# Mutants of a minibinder against phosphoglycerate kinase

The target is phosphoglycerate kinase from Actinomycetota.

Target sequence: MGHQVQHPRSVRDADVAGKRVLVRSDLNVPLEDGRVADETRIEASLPTLRLLLERGAAGIRVCSHLGRPKGPDPAFSIEPVRARLREALPDERIEVLENTRFNPGETKNDPGFAHELADGCDLFVQDAFGSVHRAHASTVAVAELLPAYAGLLLEHELEQLGRLLGDVERPFVLVSGGAKVEDKLGVLRKLGGKADRVLIGGKMAEQLRERNPLDFEVVLPDDVVAAASFDAQADSRISRFDSLPEGWLGLDIGPETRKRFGAELSQAKTIFWNGPMGVFEWPRFAAGTRAVAEAVAGADAFSVVGGADSIRALNELGLTDRVSWASTGGGAALELLEGKELPGIAVLPTA

Starting binder sequence: MSEEERKELEKFRKFLKQSIRPLGSLSEKELRRHFRNLIEKYKDSKRALEILYEFMIKVLKENEDPEFRKVLKELIKEVEEAEKKN

This is the structural model for those sequences.
């Protein structure tokens, strides 16, 4: 009774034959030099679109935001994404609208913009799990105008993340890294409180050593790879976590920490991992993140990985298929795991 | 501009690009030290300072943390001042 997992009605049960369907996809991908740098979210959006085509939709209108422009901005045009979608699904029934954030009504949840998005469509499919924590015209107001359904990605995210909120098989190990405790505090309190071990890496380990605001102890690094400067080629050495030389930076967890974290993960039956252990873009400081990725992928466990950086590390190692779920939901996933009601889900009719 | 300078500038661009994500993990003190070291290293190269400026503007647009933004804005002014000396 106390769990609040939402169960919106599914596009699988929608009558789409001969219909014009508005789909909110999550196509907020990184761009480099005007090109898509990481296709993970595009690939995750395809099953819903394929289902609609297979079921005979007469037209599919796809909308998404891209980046954070405050109005029309050529650097954030949806065109690179549109091109990639056309290559993956070369079907003339698919129309991809321009970046919704080119319209200021998007972030204001404006009914007028919502009417523009919905005009000529018969039903709405919410498939942008990564955006459902925001009440925007494309996530909330439009769902009030049309019969609304959850897409396949949204359903799968709710199912997989919902398992972490229920009774989990133990040992449950949470791994968290990255820059700031504040960004993860809600998830750390909620899931860390139920976890058997909470392993902390990244810059946030230093913050938790200085002051731990949680009601429980966390496992901090034993050692770190200390660097003389913030540089890929910096002079570096192994240092105790609590004894870095003055002016030096802890840019990765050290070998003893990697061994300890690996041992904890190898015994786990449920794992949630969010955030890198160090500056893994630089080979000298990548060993901690790689060790965690390998241990998570190798565990005989239900494993969920969140955060673009952790997923990138898995992709680079070819390990993504070995985890149970790699969530691209970002902040929406964190808010769901904190127990928050997500407005873009709450607006959808229940099954 | 010499061939050697062009190659050094390209290495600098690559280094900056790779640093985008991890910059967000630096404390205020570490961030100031990092950018001030870069300014000092390239103080006599107008082209390198222009590259650094453009990079910092991009990072500012992509990061919403008020404290990070405040520090970065101050450091951008320091780059502008160094650029004017060329």

All structures and outcomes here are predicted by computer models, and none has been checked by experiment.

## 1. Q to R at position 18

Changing Q to R at position 18, in helix 1 of the starting binder, is predicted to be neutral. Q18 rests against the target's W282, whereas R18 forms a salt bridge with the target's D231 and hydrogen-bonds to W282 through backbone. The binder's R21 also loses contact with the target's D309. The new charge pair brings no evident net gain, and the starting design remains the template, the best design so far and the basis for the next mutant.

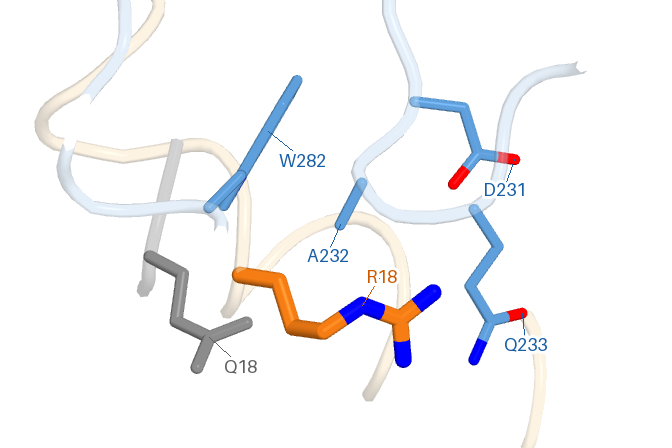
Q to R at binder position 18, with the old side chain in gray, the new one in orange and target residues D231, A232, Q233 and W282 in blue. Here and below, any dashes link polar atoms that lie close in one sampled model; the text follows the consensus of the predictions, so the two can differ.

## 2. P to Q at position 22

Replacing P with Q at position 22, also in helix 1, is expected to hurt. Both side chains lie against the target's F230 and V279, but in the mutant the binder's R21 no longer packs against target residues E281 and D309. Proline's compact, rigid ring may fit this nonpolar spot and position its neighbor better than a longer side chain can. The template keeps P22.

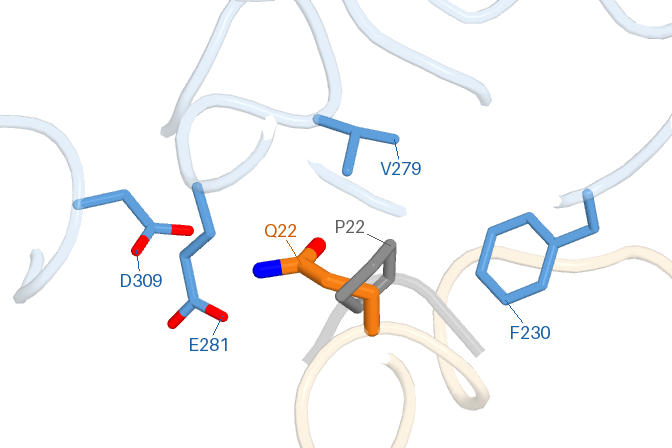
P to Q at binder position 22, with target residues F230, V279, E281 and D309.

## 3. P to F at position 22

A change from P to F at the same position is computed to be unfavorable. F22 still touches the target's F230 and V279, yet the binder's L23 comes away from F230 and its R21 stops packing against the target's E281. Since polar and aromatic replacements both fall short, proline's shape probably matters more than hydrophobicity alone. P22 stays.

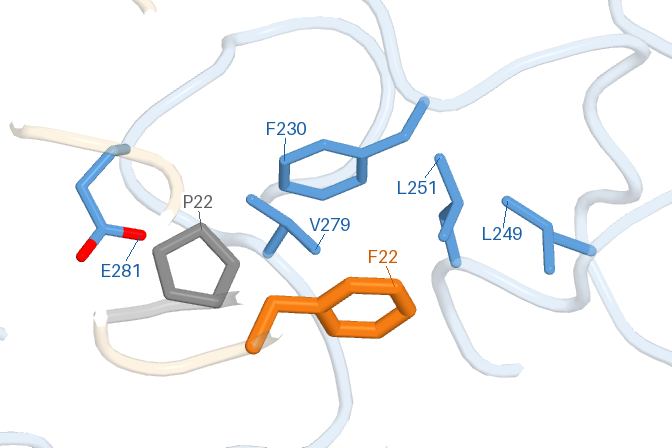
P to F at binder position 22, with target residues F230, L249, L251, V279 and E281.

## 4. Q to A at position 18

Trimming Q to A at position 18 is expected to make little difference. Side-chain packing against the target's W282 gives way to a backbone hydrogen bond. The binder's R21 switches its salt bridge from the target's E281 to E32 and leaves D309, while the binder's E30 gains packing against the target's K203. The glutamine side chain appears dispensable, but with nothing gained the template is unchanged.

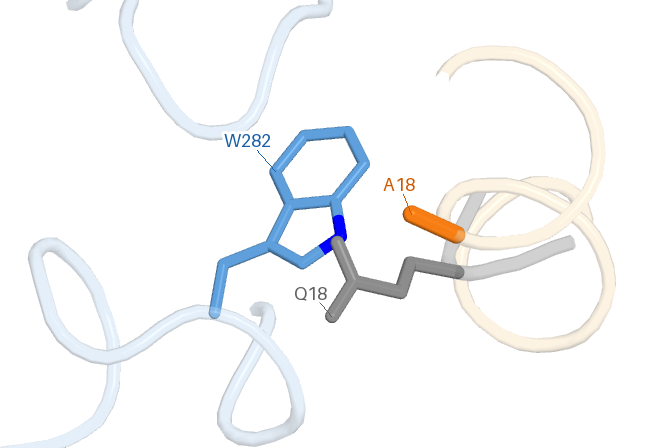
Q to A at binder position 18, with target residue W282.

## 5. L to E at position 26

The change from L to E at position 26, in the loop between helices 1 and 2, is predicted to diminish binding sharply. L26 lies against the target's F230. The mutant cannot be placed reliably on the target, so its contacts are unknown. A carboxylate is plausibly a poor substitute for an aliphatic side chain against this aromatic ring. L26 is retained.

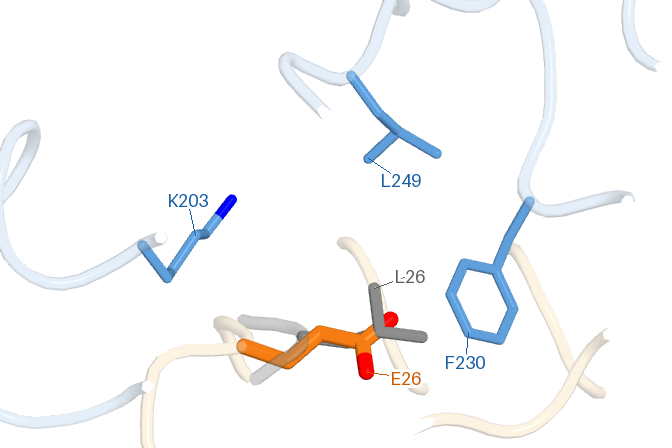
L to E at binder position 26, overlaid on the template's pose, with target residues K203, F230 and L249.

## 6. H to D at position 34

Swapping H for D at position 34, in helix 2, is predicted to be strongly deleterious. H34 is another binder residue in contact with the target's F230, and with D34 the model finds no trustworthy binding arrangement. Losing the ring and bringing a negative charge to a nonpolar surface could both contribute. The template keeps H34.

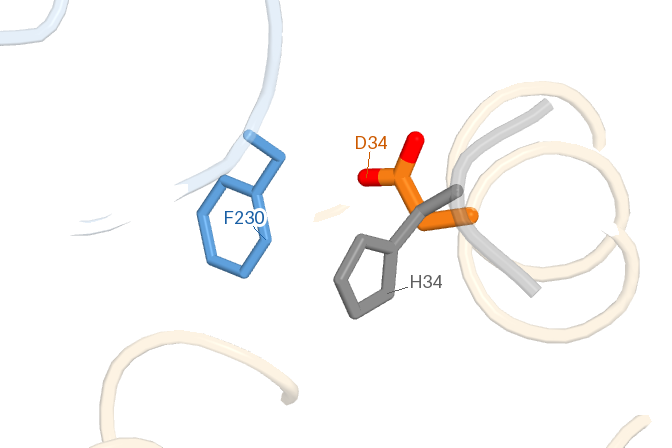
H to D at binder position 34, with target residue F230.

## 7. R to S at position 21

Shortening R to S at position 21, in helix 1, is expected to hurt. On the target, R21 forms a salt bridge with E281, hydrogen-bonds to the backbone of G278 and lies along F280, E281 and D309. S21 manages only a hydrogen bond to E281. The binder's Q18 gains a backbone hydrogen bond to the target's W282, and its R33 packs against the target's G247, but these apparently cannot make up for arginine's reach and charge. R21 stays.

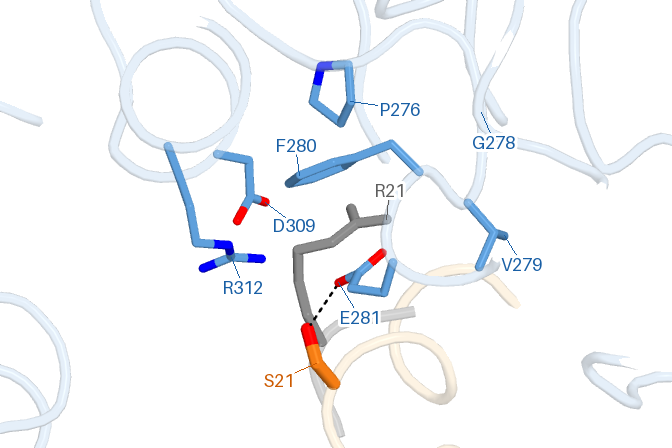
R to S at binder position 21, with target residues including G278, F280, E281 and D309.

## 8. E to L at position 30

Putting L in place of E at position 30, in helix 2, is computed to be highly unfavorable. E30 forms a salt bridge with the target's K203 and rests on its L249, though it also sits near the like-charged E206. The mutant's placement is too uncertain to yield contacts. Leucine cannot pair with lysine's charge, which suggests that the salt bridge outweighs any repulsion from E206. E30 is kept.

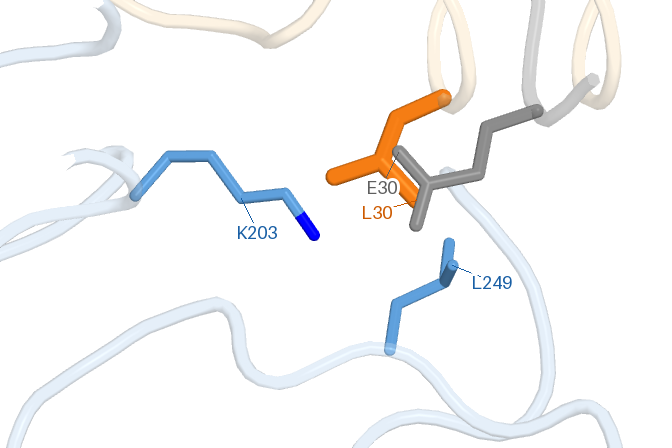
E to L at binder position 30, with target residues K203 and L249.

## 9. L to F at position 26

Enlarging L to F at position 26 is expected to hurt badly. Where L26 sits against the target's F230, the F26 mutant has no dependable modelled position. Phenylalanine is nonpolar, so charge cannot explain both this result and the one for glutamate. The site may need a side chain of roughly leucine's size as well as its chemistry. The template again keeps L26.

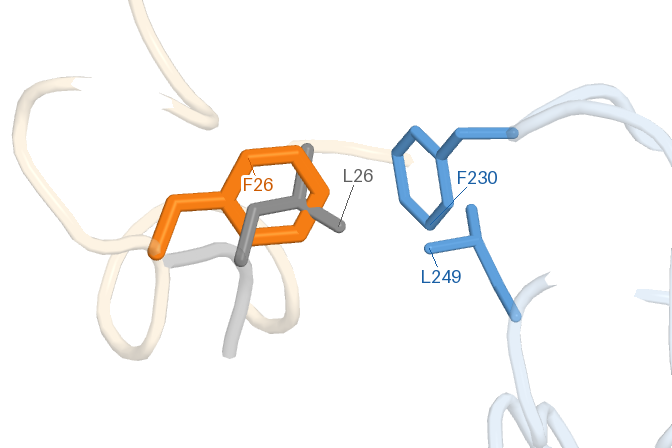
L to F at binder position 26, with target residues F230 and L249.

## 10. G to K at position 24

Changing G to K at position 24, in helix 1, is predicted to boost binding. G24 only grazes the target's A179, while K24 reaches the target's D309 and forms a salt bridge. The binder's R21 gives up its contact with D309, and its Q18 gains a backbone hydrogen bond to the target's W282. Both side effects also occur in neutral mutants, so the new charge pair is the likelier cause, perhaps aided by lysine's greater helix propensity. This mutant becomes the template.

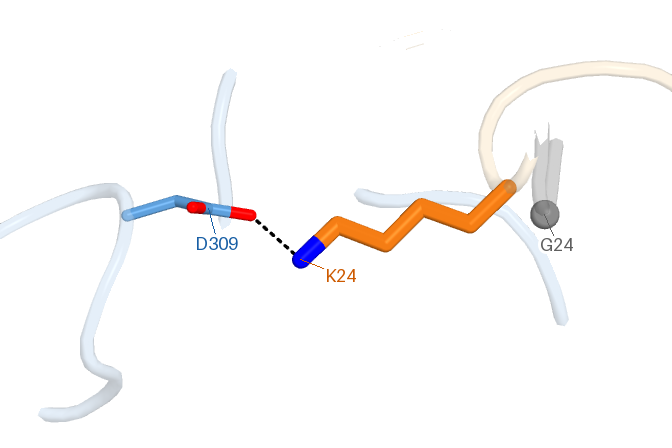
G to K at binder position 24, with target residue D309.

## 11. R to I at position 33

A change from R to I at position 33, in helix 2, is predicted to be deleterious. In the current template, R33 only brushes the target's E246 and G247. I33 packs against the target's L249, but the salt bridge from binder K24 to target D309 disappears, as does the backbone hydrogen bond from binder Q18 to target W282. The local gain may come with a shift of the binder that costs more elsewhere. R33 stays.

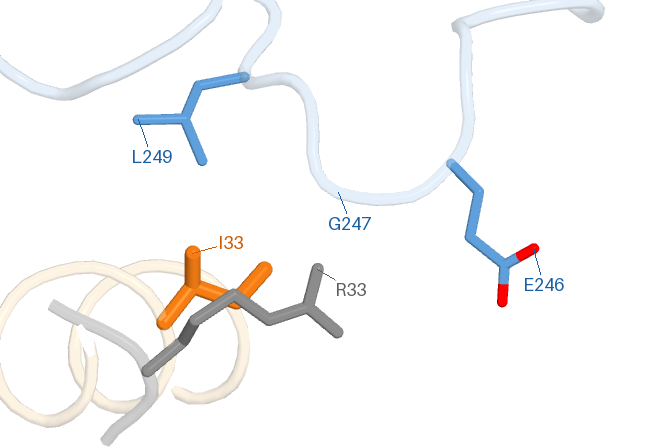
R to I at binder position 33, with target residues E246, G247 and L249.

## 12. Q to E at position 18

The change from Q to E at position 18 is computed to be neutral. Both residues make the same backbone hydrogen bond with the target's W282. Positive, negative and small side chains all fare about as well as glutamine here, as fits a contact that needs no particular side chain. The template keeps Q18.

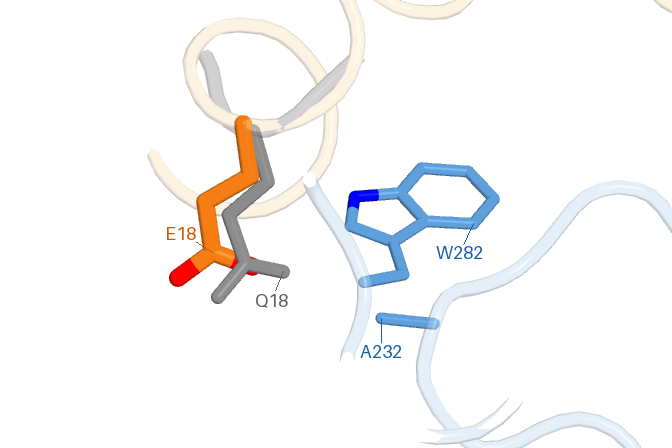
Q to E at binder position 18, with target residues A232 and W282.

## 13. S to F at position 25

Replacing S with F at position 25, at the end of helix 1, is expected to help. S25 makes only glancing contact with the target's A179, K203 and V279. F25 settles against target residues G202, K203, L251, G278 and V279. Glycines leave backbone exposed and lysine has a long hydrocarbon stem, so this patch probably suits a broad, flat ring. The mutant, carrying K24 and F25, is the new template.

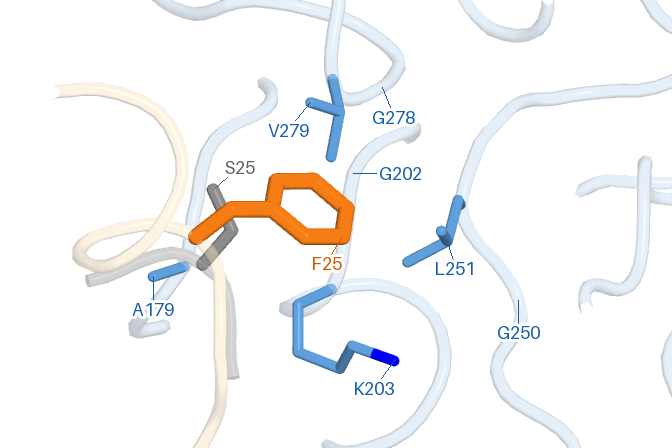
S to F at binder position 25, with target residues including G202, K203, L251, G278 and V279.

## 14. F to L at position 25

Going from F to L at position 25 is predicted to diminish binding greatly. L25 keeps contact with the target's V279 but turns to G178 and A179, leaving G202, K203, L251 and G278 behind. Being nonpolar is evidently not enough: like serine, leucine seems to lack the reach and flat face needed to cover this patch. F25 is retained.

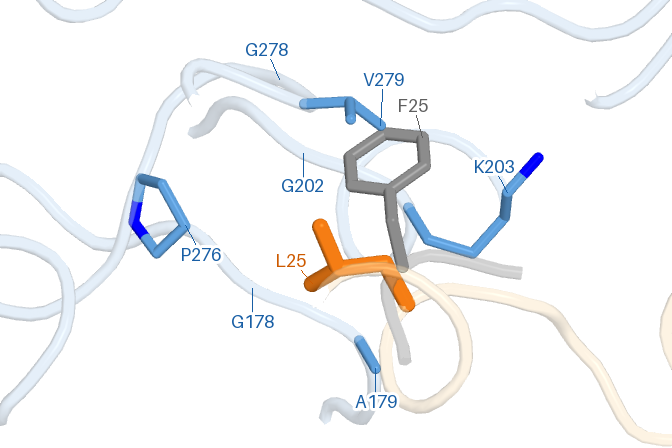
F to L at binder position 25, with target residues including G178, A179, G202, K203 and V279.

## 15. N to Q at position 37

Lengthening N to Q at position 37, in helix 2, is expected neither to help nor to hurt. Neither residue makes a consistent contact with the target, so a conservative change has little to act on. N37 stays.

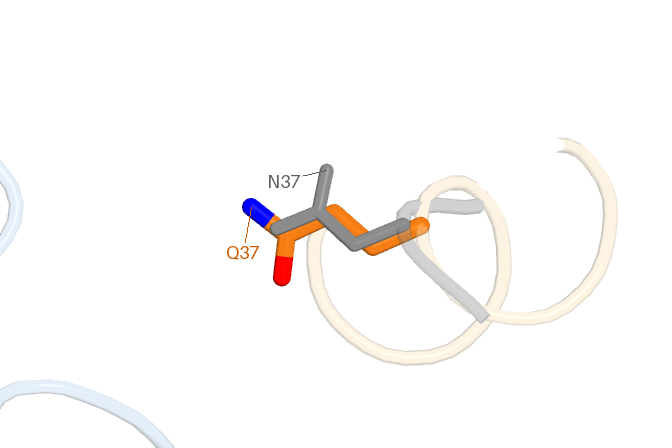
N to Q at binder position 37, with no target residue near enough to be drawn.

## 16. S to D at position 27

Changing S to D at position 27, in the loop before helix 2, is predicted to be neutral. S27 lies against the target's K203, whereas D27 hardly reaches it and forms no salt bridge. The binder's E30 also loses its packing against K203. An extra acid near this lysine appears to add nothing, and the template keeps S27.

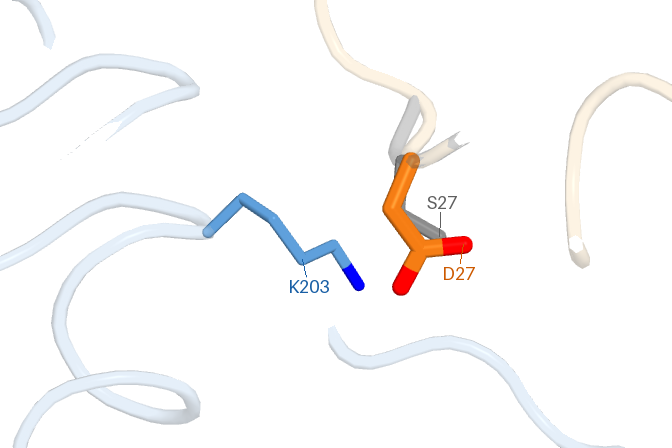
S to D at binder position 27, with target residue K203.

## 17. L to I at position 26

Exchanging L for I at position 26 is computed to have little effect. I26 rests against the target's F230 just as L26 does. Set beside the glutamate and phenylalanine mutants, this points to a preference for a medium-sized aliphatic side chain, with some freedom in branching. The template is unchanged.

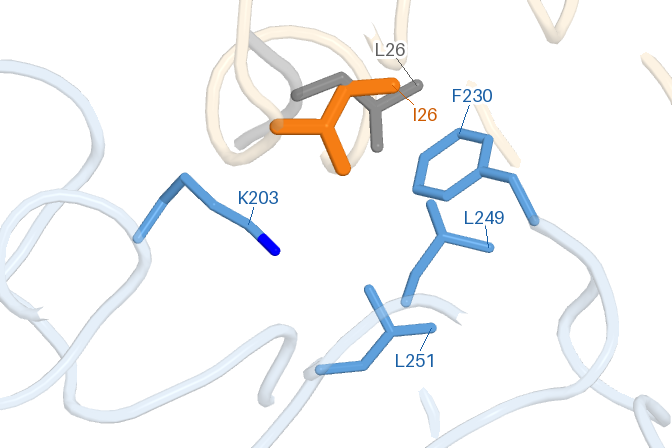
L to I at binder position 26, with target residues K203, F230, L249 and L251.

## What this target wants from a binder

The best design is mutant 13, which carries G to K at position 24 and S to F at position 25. It is predicted to bind far better than the starting design, and its interface is modelled with confidence.

Final binder sequence: MSEEERKELEKFRKFLKQSIRPLKFLSEKELRRHFRNLIEKYKDSKRALEILYEFMIKVLKENEDPEFRKVLKELIKEVEEAEKKN

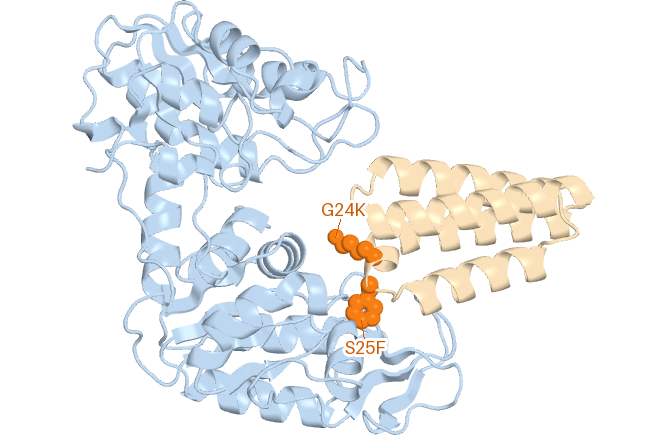
The whole final complex, with the target in pale blue, the binder in pale orange and the side chains that differ from the start as orange spheres.

The predictions favor a closely fitted nonpolar center. Binder residues P22, L23, L26 and H34 gather around the target's F230, with compact proline preferred at 22, leucine or isoleucine at 26, and histidine over aspartate at 34. Beside them, position 25 favors an aromatic ring across the target's G202, K203, L251, G278 and V279.

Around this center, the predictions favor complementary charges: binder K24 with target D309, and binder E30 with target K203. Arginine is preferred to serine at 21, although in the final model it lies against the target's like-charged R312, so its contacts do not fully explain its value. The binder's E64 also pairs with the target's R68, and its D65 and E67 with the target's K180, but no mutant probes these pairs. Binder positions 18, 27 and 37 tolerate the changes tried.

The predictions argue against acids facing the target's F230, longer or bulkier side chains at binder position 22, phenylalanine at 26, and aliphatic replacements for the ring at 25, the acid at 30 or the arginine at 33.